Interviewer: Which surface of the target does this nanobody cover?

Designer: A patch of helices, loops and a short strand on a HAD hydrolase (family IA, variant 3) from Peptostreptococcaceae, where methionines lie among polar and charged residues. All structures and binding effects discussed here are predicted by computation, not measured in a laboratory.

Interviewer: The target sequence is: MKLNEFDKQRAEELKGNLNAVVFDMDGLMFNTEWLIKYCWDVTGKEMGYDNFGDNIYNTLGMNYNRRREYFLDKYGEDFDFEGFTDRYREVSADYLAKNGTPVKKGLINILEFLKENKIKMAVATSSSRKYAMSKIYDVGIGGYFDTIICGDMVTKSKPDPQIYNMACDGLGVDYTSCIAFEDSPNGIRSAYAAGINPIMIPDLLADAPEEVEEMIVAKLEDLDEAIKFLKNILEK

The starting nanobody is: EVQLVESGGGLVQPGRSLTLSCAASGFSIPSSYVGWYRQAPGKQRELVAAILGSATNAADSVKGRFTISRDNAKNSIYLQMNSLRPEDTALYYCAAFNFWQDLDYWGQGTQVTVSS

The two are predicted to dock like this:
């Protein structure tokens, strides 16, 4: 499925039947990977490297030790990884103090749109409740959501459907009347297995495995494009 | 003013059963996420079982042995623990989470000790 395309038959089945939207959090609501890439570009340039932020694409999901091994292997054993890490964290803290938590394009717009259309909203995130509530509070968007299900509130992680099942049950809606906004293949598998309608909003990478491409109702560039899609779903 | 009070813990032999209760005051259990968590010495707190609406879950280590249930009239949550094992020994906590405030409620905990 190409960017900004949707499955016409599945979209038609949603018309007049949409009652809820469930949001993933990291990489869907908050632009945290973009901030890391930005901070790495800034810090890398200070250290004499061009486009250092591009390393994010090969280090997604790595912990500190794996990331250290990657950078030492790529840039040599004398690369100052500890100094780089300390510096980019300072750049990040300065950014957050000045600008707040970066949100994905269209987040506030789609939350207001869904509120105005009386569509119930939930969050389903693999992140811990402490971290998730901290970010949601920082941005001031907690009042939009009726249910927030976090990684430490479930016994099985994505791609297991449990988190999406709990989110929909918390909203008290029919699963077939729900859309999930997701950025990741495992999140899409989770939503699909729960019997809800996954829509992909890509974060850094738009490509997905073929079986995941067959699960999604739409692949949309950002949450402003998602509003356009939802207007078509709600027009009758 | 929100309180969660756990009870029903104790010392039991392997293979026996216990029922833990969590009585809530200051909020309504039917519309809240309520979970039973446990923490063994030197380990992280882990989710054992949870209930939200009609949905329940349980950790694989206790699946088929532990059952969570709710009594709306008593505003209480129960954990029925059958076929107890020494590895179930822990401090058991009841927790209720508010979805749109950074306010989580935890009980004081009730000790369960399984030993011969």
């Amino acid at each position: 499925m190409k960017l900004n395309e949707f499955d016409k038959q599945r979209a038609e089945e949603l018309k007049g039947n949409l009652n809820a939207v469930v949001f993933d959090m990291d990489g869907l609501m908050f632009n945290t990977e973009w901030l890391i890439k930005y901070c790495w570009d800034v810090t890398g340039k200070e250290m004499g490297y061009d486009n250092f932020g591009d390393n994010i694409y090969n280090t997604l999901g790595m912990n500190y030790n794996r990331r250290r091994e990657y950078f030492l292997d790529k840039y040599g054993e004398d690369f100052d990884f500890e100094g780089f890490t300390d510096r980019y964290r300072e750049v990040s803290a300065d950014y957050l103090a000045k600008n707040g938590t970066p949100v994905k394009k269209g987040l506030i717009n789609i939350l207001e749109f869904l509120k105005e259309n009386k569509i119930k909203m939930a969050v389903a995130t693999s992140s811990s409740r402490k971290y998730a509530m901290s970010k949601i509070y920082d941005v001031g968007i907690g009042g939009y959501f009726d249910t927030i299900i976090c990684g430490d509130m479930v016994t099985k992680s994505k791609p297991d459907p449990q988190i999406y099942n709990m989110a929909c049950d918390g909203l008290g809606v029919d699963y077939t009347s729900c859309i999930a906004f997701e950025d990741s293949p495992n999140g899409i598998r989770s939503a699909y297995a729960a019997g809800i309608n996954p829509i992909m909003i890509p974060d850094l990478l738009a490509d997905a495995p073929e079986e995941v491409e067959e699960m999604i109702v739409a692949k949309l560039e950002d949450l402003d494009e998602a509003i356009k899609f939802l207007k078509n779903i709600l027009e009758k | 003013e929100v309180q969660l009070v756990e009870s029903g813990g104790g010392l039991v032999q392997p293979g026996r059963s216990l029922t833990l209760s969590c009585a809530a005051s200051g909020f309504s259990i039917p519309s809240s996420y309520v979970g039973w968590y446990r923490q063994a010495p030197g380990k992280q707190r882990e989710l054992v079982a949870a209930i939200l609406g009609s949905a329940t879950n349980a950790a694989d280590s206790v699946k088929g042995r532990f059952t969570i249930s709710r009594d709306n009239a008593k505003n209480s949550i129960y954990l029925q623990m059958n076929s107890l094992r020494p590895e179930d020994t822990a401090l058991y906590y009841c927790a209720a989470f508010n979805f749109w405030q950074d306010l989580d409620y935890w009980g004081q905990g009730t000790q369960v000790t399984v030993s011969s």

Numbering runs sequentially along each chain, without an antibody scheme. Each design is compared with the best so far, the reference. What about binder tyrosine 33 to tryptophan?

Designer: Tyr33, in CDR1, rests against target Met153 and Met166 and hydrogen-bonds to the Met153 backbone. Predicted affinity is far lower with tryptophan. No reliable binding arrangement emerges, perhaps because the larger ring cannot fit and reproduce that bond.

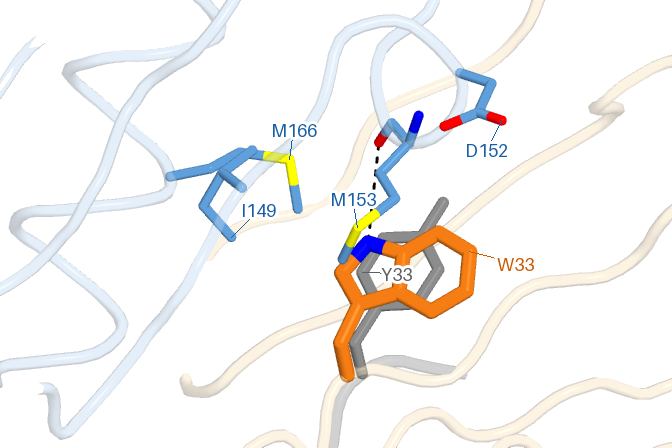
Tyrosine 33 to tryptophan, with the old side chain gray, the new one orange, and target Ile149, Asp152, Met153 and Met166 blue. These views use one predicted model apiece and draw its polar contacts as dashes; the text follows the consensus of the predictions, so the two can differ.

Interviewer: And alanine 58 to glutamine, in CDR2?

Designer: Ala58 hydrogen-bonds through its backbone to target Thr155. Predicted affinity is about the same, so the reference stays. The bond persists, probably because it needs no particular side chain, and binder Leu52 adds contact with target Met166 to no evident benefit.

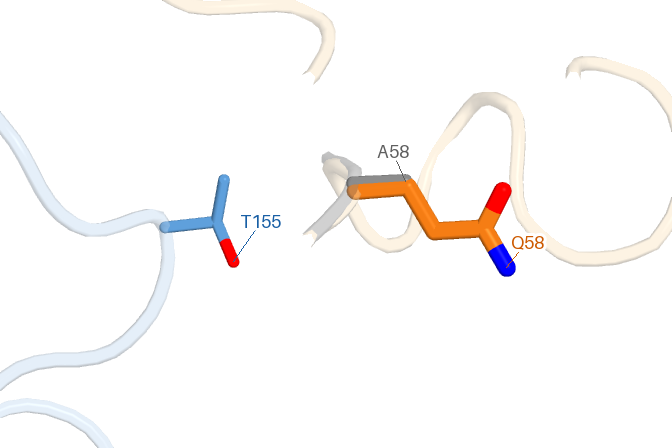
Alanine 58 to glutamine, beside target Thr155.

Interviewer: What about tyrosine 33 to arginine with phenylalanine 97 to leucine?

Designer: Tyr33 covers the two methionines, while Phe97, in CDR3, lies against target Arg129 and Met153. This design is a far poorer predicted binder, with no dependable placement on the target. Removing both rings around Met153 may be responsible, but their effects cannot be separated.

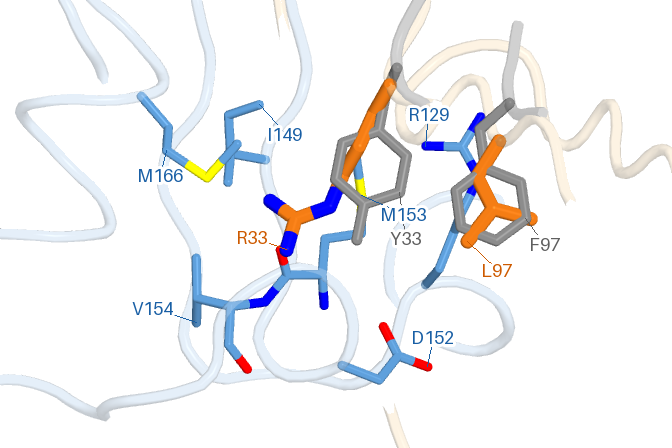
Tyrosine 33 to arginine and phenylalanine 97 to leucine, overlaid on the earlier design's pose near target Arg129, Met153 and Met166.

Interviewer: And tyrosine 33 to tryptophan with glutamine 101 to valine?

Designer: Unlike Tyr33 on its methionines, Gln101 in CDR3 has no consistent target contact. Predicted affinity is far lower, and the binding geometry is uncertain. Tryptophan alone has that effect, so this says little about valine except that it offers no rescue.

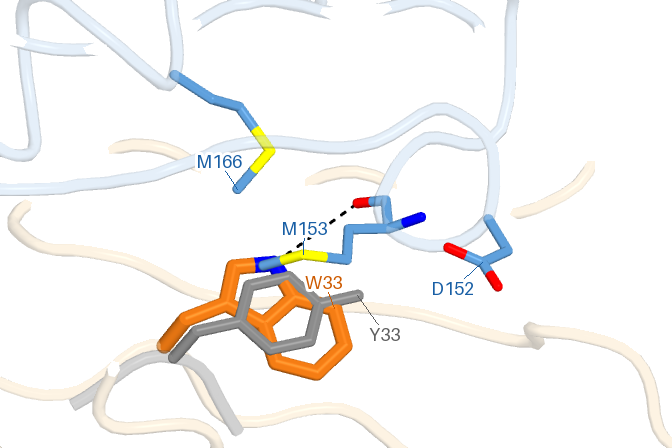
Tyrosine 33 to tryptophan, with target Asp152, Met153 and Met166.

Interviewer: What does aspartate 102 to glycine do?

Designer: Asp102, in CDR3, only grazes target Met133. The glycine design is a better predicted binder and becomes the reference. The Gly102 backbone hydrogen-bonds to target Tyr137, and binder Leu52 reaches target Met166. Glycine's flexibility plausibly lets the loop settle against the helix, though removing the charge could also matter.

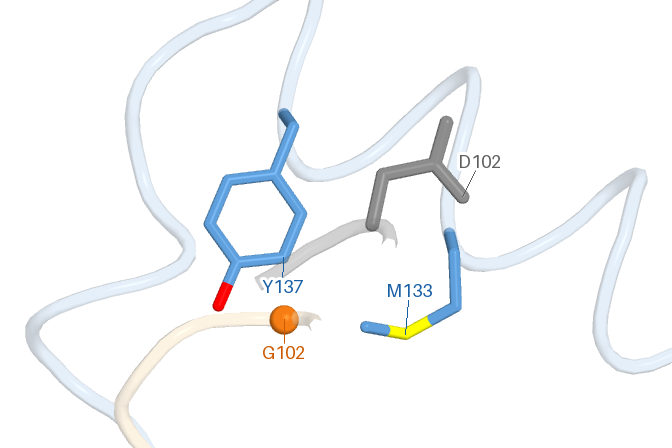
Aspartate 102 to glycine, near target Met133 and Tyr137.

Interviewer: How about tyrosine 33 to histidine?

Designer: Tyr33 still touches both methionines and bonds to the target Met153 backbone. Histidine makes a far poorer predicted binder, whose position on the target is unresolved. Its smaller, more polar ring probably cannot reach the backbone or cover the methionines as well.

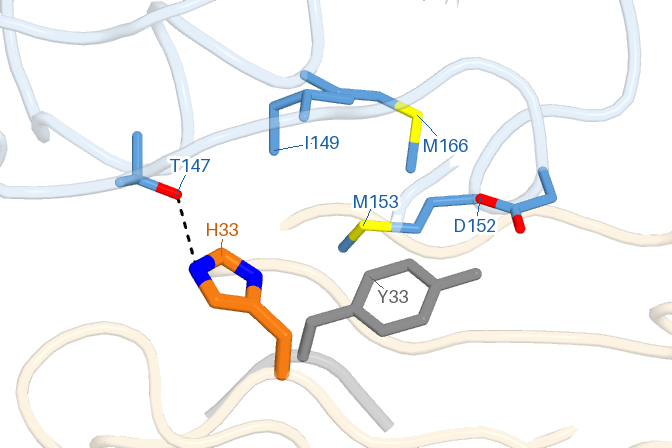
Tyrosine 33 to histidine, among target Thr147, Ile149, Asp152, Met153 and Met166.

Interviewer: And alanine 55 to serine?

Designer: Ala55, in CDR2, makes only glancing contact with target Asp169. Predicted affinity is higher, and serine joins Gly102 in the reference. Ser55 nestles against target Met166 and Asp169, hydrogen-bonding to the latter through both backbone and side chain. Binder Asn57 also gains a bond to the target Met153 backbone. A small hydroxyl donor suits a carboxylate and may steady the whole loop.

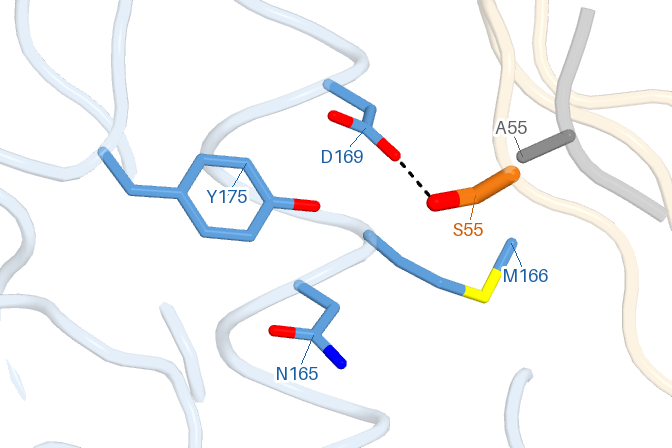
Alanine 55 to serine, with target Asn165, Met166, Asp169 and Tyr175.

Interviewer: What happens with serine 55 to valine?

Designer: Ser55 has those bonds to Asp169 and its contact with Met166. Valine gives a poorer predicted binder, so serine stays. Val55 touches only Asp169, without hydrogen bonds. Binder Asn57 loses its Met153 bond and its contact with target Thr155, and binder Ala58 loses its Thr155 bond. The branched, nonpolar side chain seems to displace the loop.

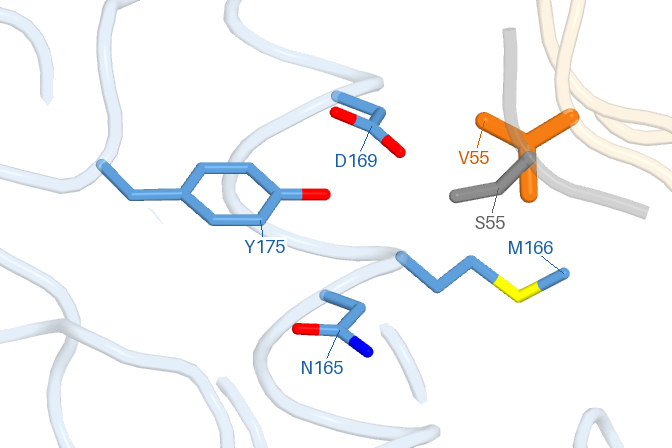
Serine 55 to valine, with target Asn165, Met166, Asp169 and Tyr175.

Interviewer: And tyrosine 33 to phenylalanine?

Designer: Tyr33 offers a ring to the target methionines and a hydroxyl to the Met153 backbone. Without the hydroxyl, predicted affinity is far lower. Phe33 still touches both methionines, but the bond is gone. Binder Ser55 also loses contact with Met166, and Asn57 its Met153 bond and Thr155 contact. This suggests that the hydroxyl anchors the site and helps position CDR2.

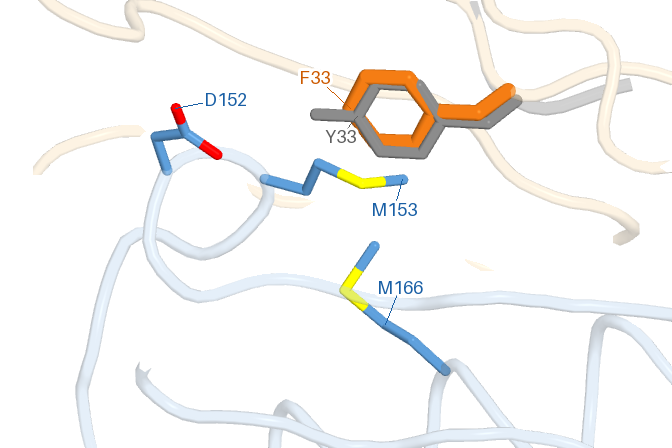
Tyrosine 33 to phenylalanine, beside target Asp152, Met153 and Met166.

Interviewer: What about phenylalanine 97 to proline?

Designer: Phe97 spans target Arg129 and Met153. The design is a poorer predicted binder and is set aside. Pro97 retains only Arg129, and binder Phe99 also loses Met153. Proline probably covers too little surface and may reshape CDR3.

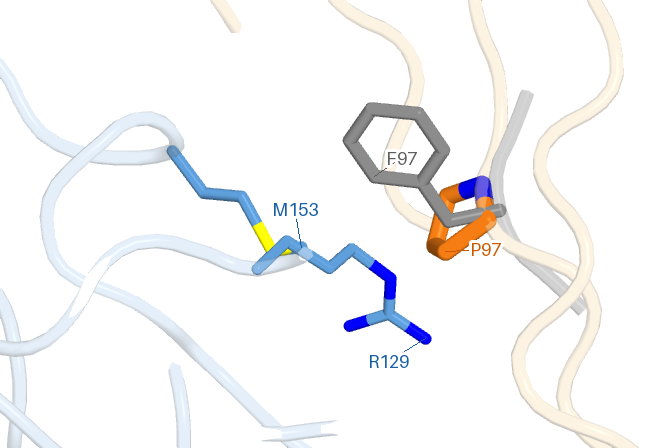
Phenylalanine 97 to proline, near target Arg129 and Met153.

Interviewer: How do leucine 52 to isoleucine and tryptophan 100 to lysine fare together?

Designer: Leu52, in CDR2, sits on target Met166 and Gly170, while Trp100, in CDR3, leans on target Asp146. The pair has higher predicted affinity, and both enter the reference. Ile52 keeps the same partners. Lys100 still touches Asp146 and adds a salt bridge to it, a hydrogen bond to the target Gly143 backbone, and another from its own backbone to target Tyr137. Binder Asn57 gains contact with Met166. Charge pairing is a plausible explanation, but neither substitution appears alone, so the credit belongs to the pair.

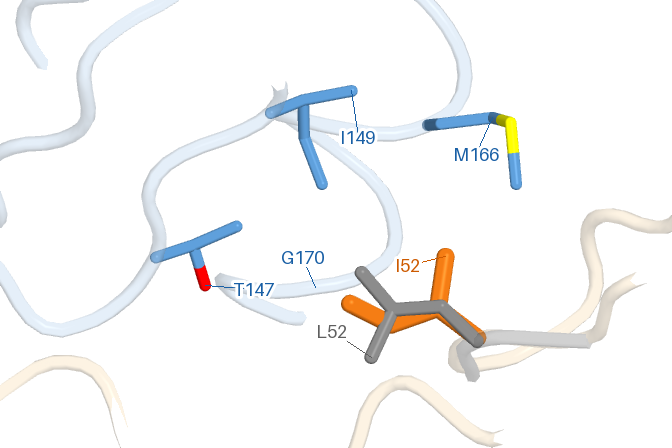
Leucine 52 to isoleucine, with target Thr147, Ile149, Met166 and Gly170.

Interviewer: And asparagine 57 to alanine?

Designer: Asn57, in CDR2, touches target Thr155, Gln162 and Met166, and hydrogen-bonds to Gln162 and the Met153 backbone. Predicted affinity is essentially unchanged, and the reference keeps asparagine. Ala57 retains only the Thr155 contact. The contacts do not explain why the loss costs so little.

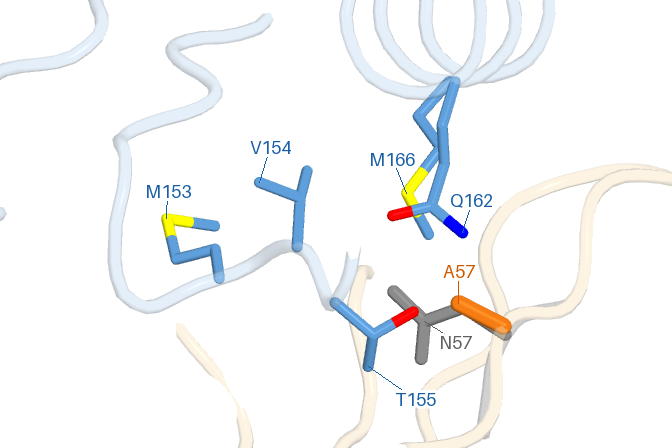
Asparagine 57 to alanine, among target Met153, Val154, Thr155, Gln162 and Met166.

Interviewer: What if asparagine 57 to alanine comes with aspartate 104 to glycine?

Designer: Asn57 has the network just described, and Asp104, in CDR3, forms a salt bridge with target Arg129. The result is a comparable predicted binder, and neither substitution is kept. Ala57 again touches only Thr155. Gly104 scarcely reaches Arg129, but the backbone of binder Leu103 now hydrogen-bonds to that arginine, possibly offsetting the lost bridge.

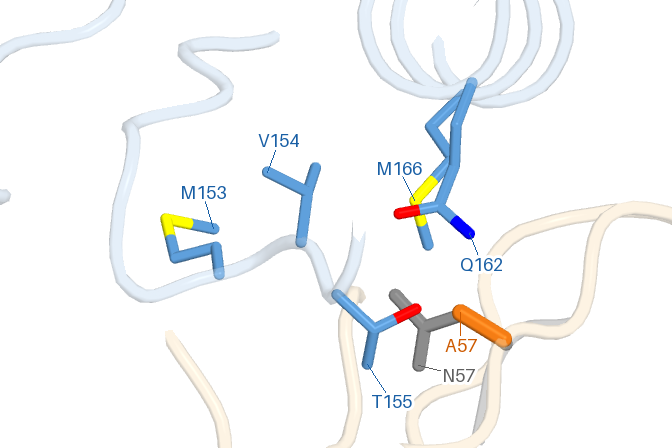
Asparagine 57 to alanine, near target Met153, Thr155, Gln162 and Met166.

Interviewer: And serine 54 to phenylalanine?

Designer: Ser54, in CDR2, hydrogen-bonds to target Asp169. Predicted affinity stays about level, so the reference stands. Phe54 merely brushes Asp169. The bond may be dispensable because binder Ser55 also engages that aspartate.

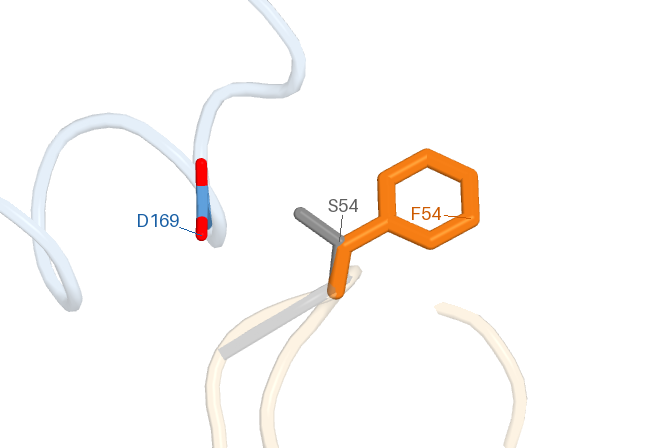
Serine 54 to phenylalanine, beside target Asp169.

Interviewer: Which design is best overall?

Designer: The one combining aspartate 102 to glycine, alanine 55 to serine, leucine 52 to isoleucine and tryptophan 100 to lysine. It is a far better predicted binder than the start, with a confidently modelled interface.

Its sequence is: EVQLVESGGGLVQPGRSLTLSCAASGFSIPSSYVGWYRQAPGKQRELVAAIIGSSTNAADSVKGRFTISRDNAKNSIYLQMNSLRPEDTALYYCAAFNFKQGLDYWGQGTQVTVSS

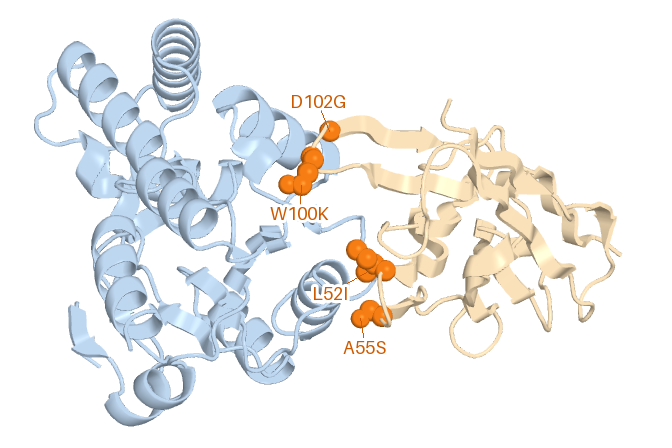
The whole final complex, with the target pale blue, the binder pale orange, and side chains that differ from the start as orange spheres.

Interviewer: So what does this target want from a binder?

Designer: The predictions favor nonpolar cover over target Met153 and Met166, secured by hydrogen bonds. Above all they favor binder Tyr33, which supplies both ring and hydroxyl. Binder Phe97, Phe99, Ile52 and framework Leu47 complete that cover, although only position 97 among them is varied alone.

Around it, they favor a small hydrogen-bond donor at binder position 55 facing target Asp169, glycine at 102 beside target Tyr137, and, together with Ile52, lysine at 100 facing target Asp146. Binder positions 54, 57, 58 and 104 tolerate the substitutions tried, so a modelled contact need not be essential. The predictions argue against tryptophan, histidine or even phenylalanine at 33, arginine there combined with leucine at 97, valine at 55, and proline at 97.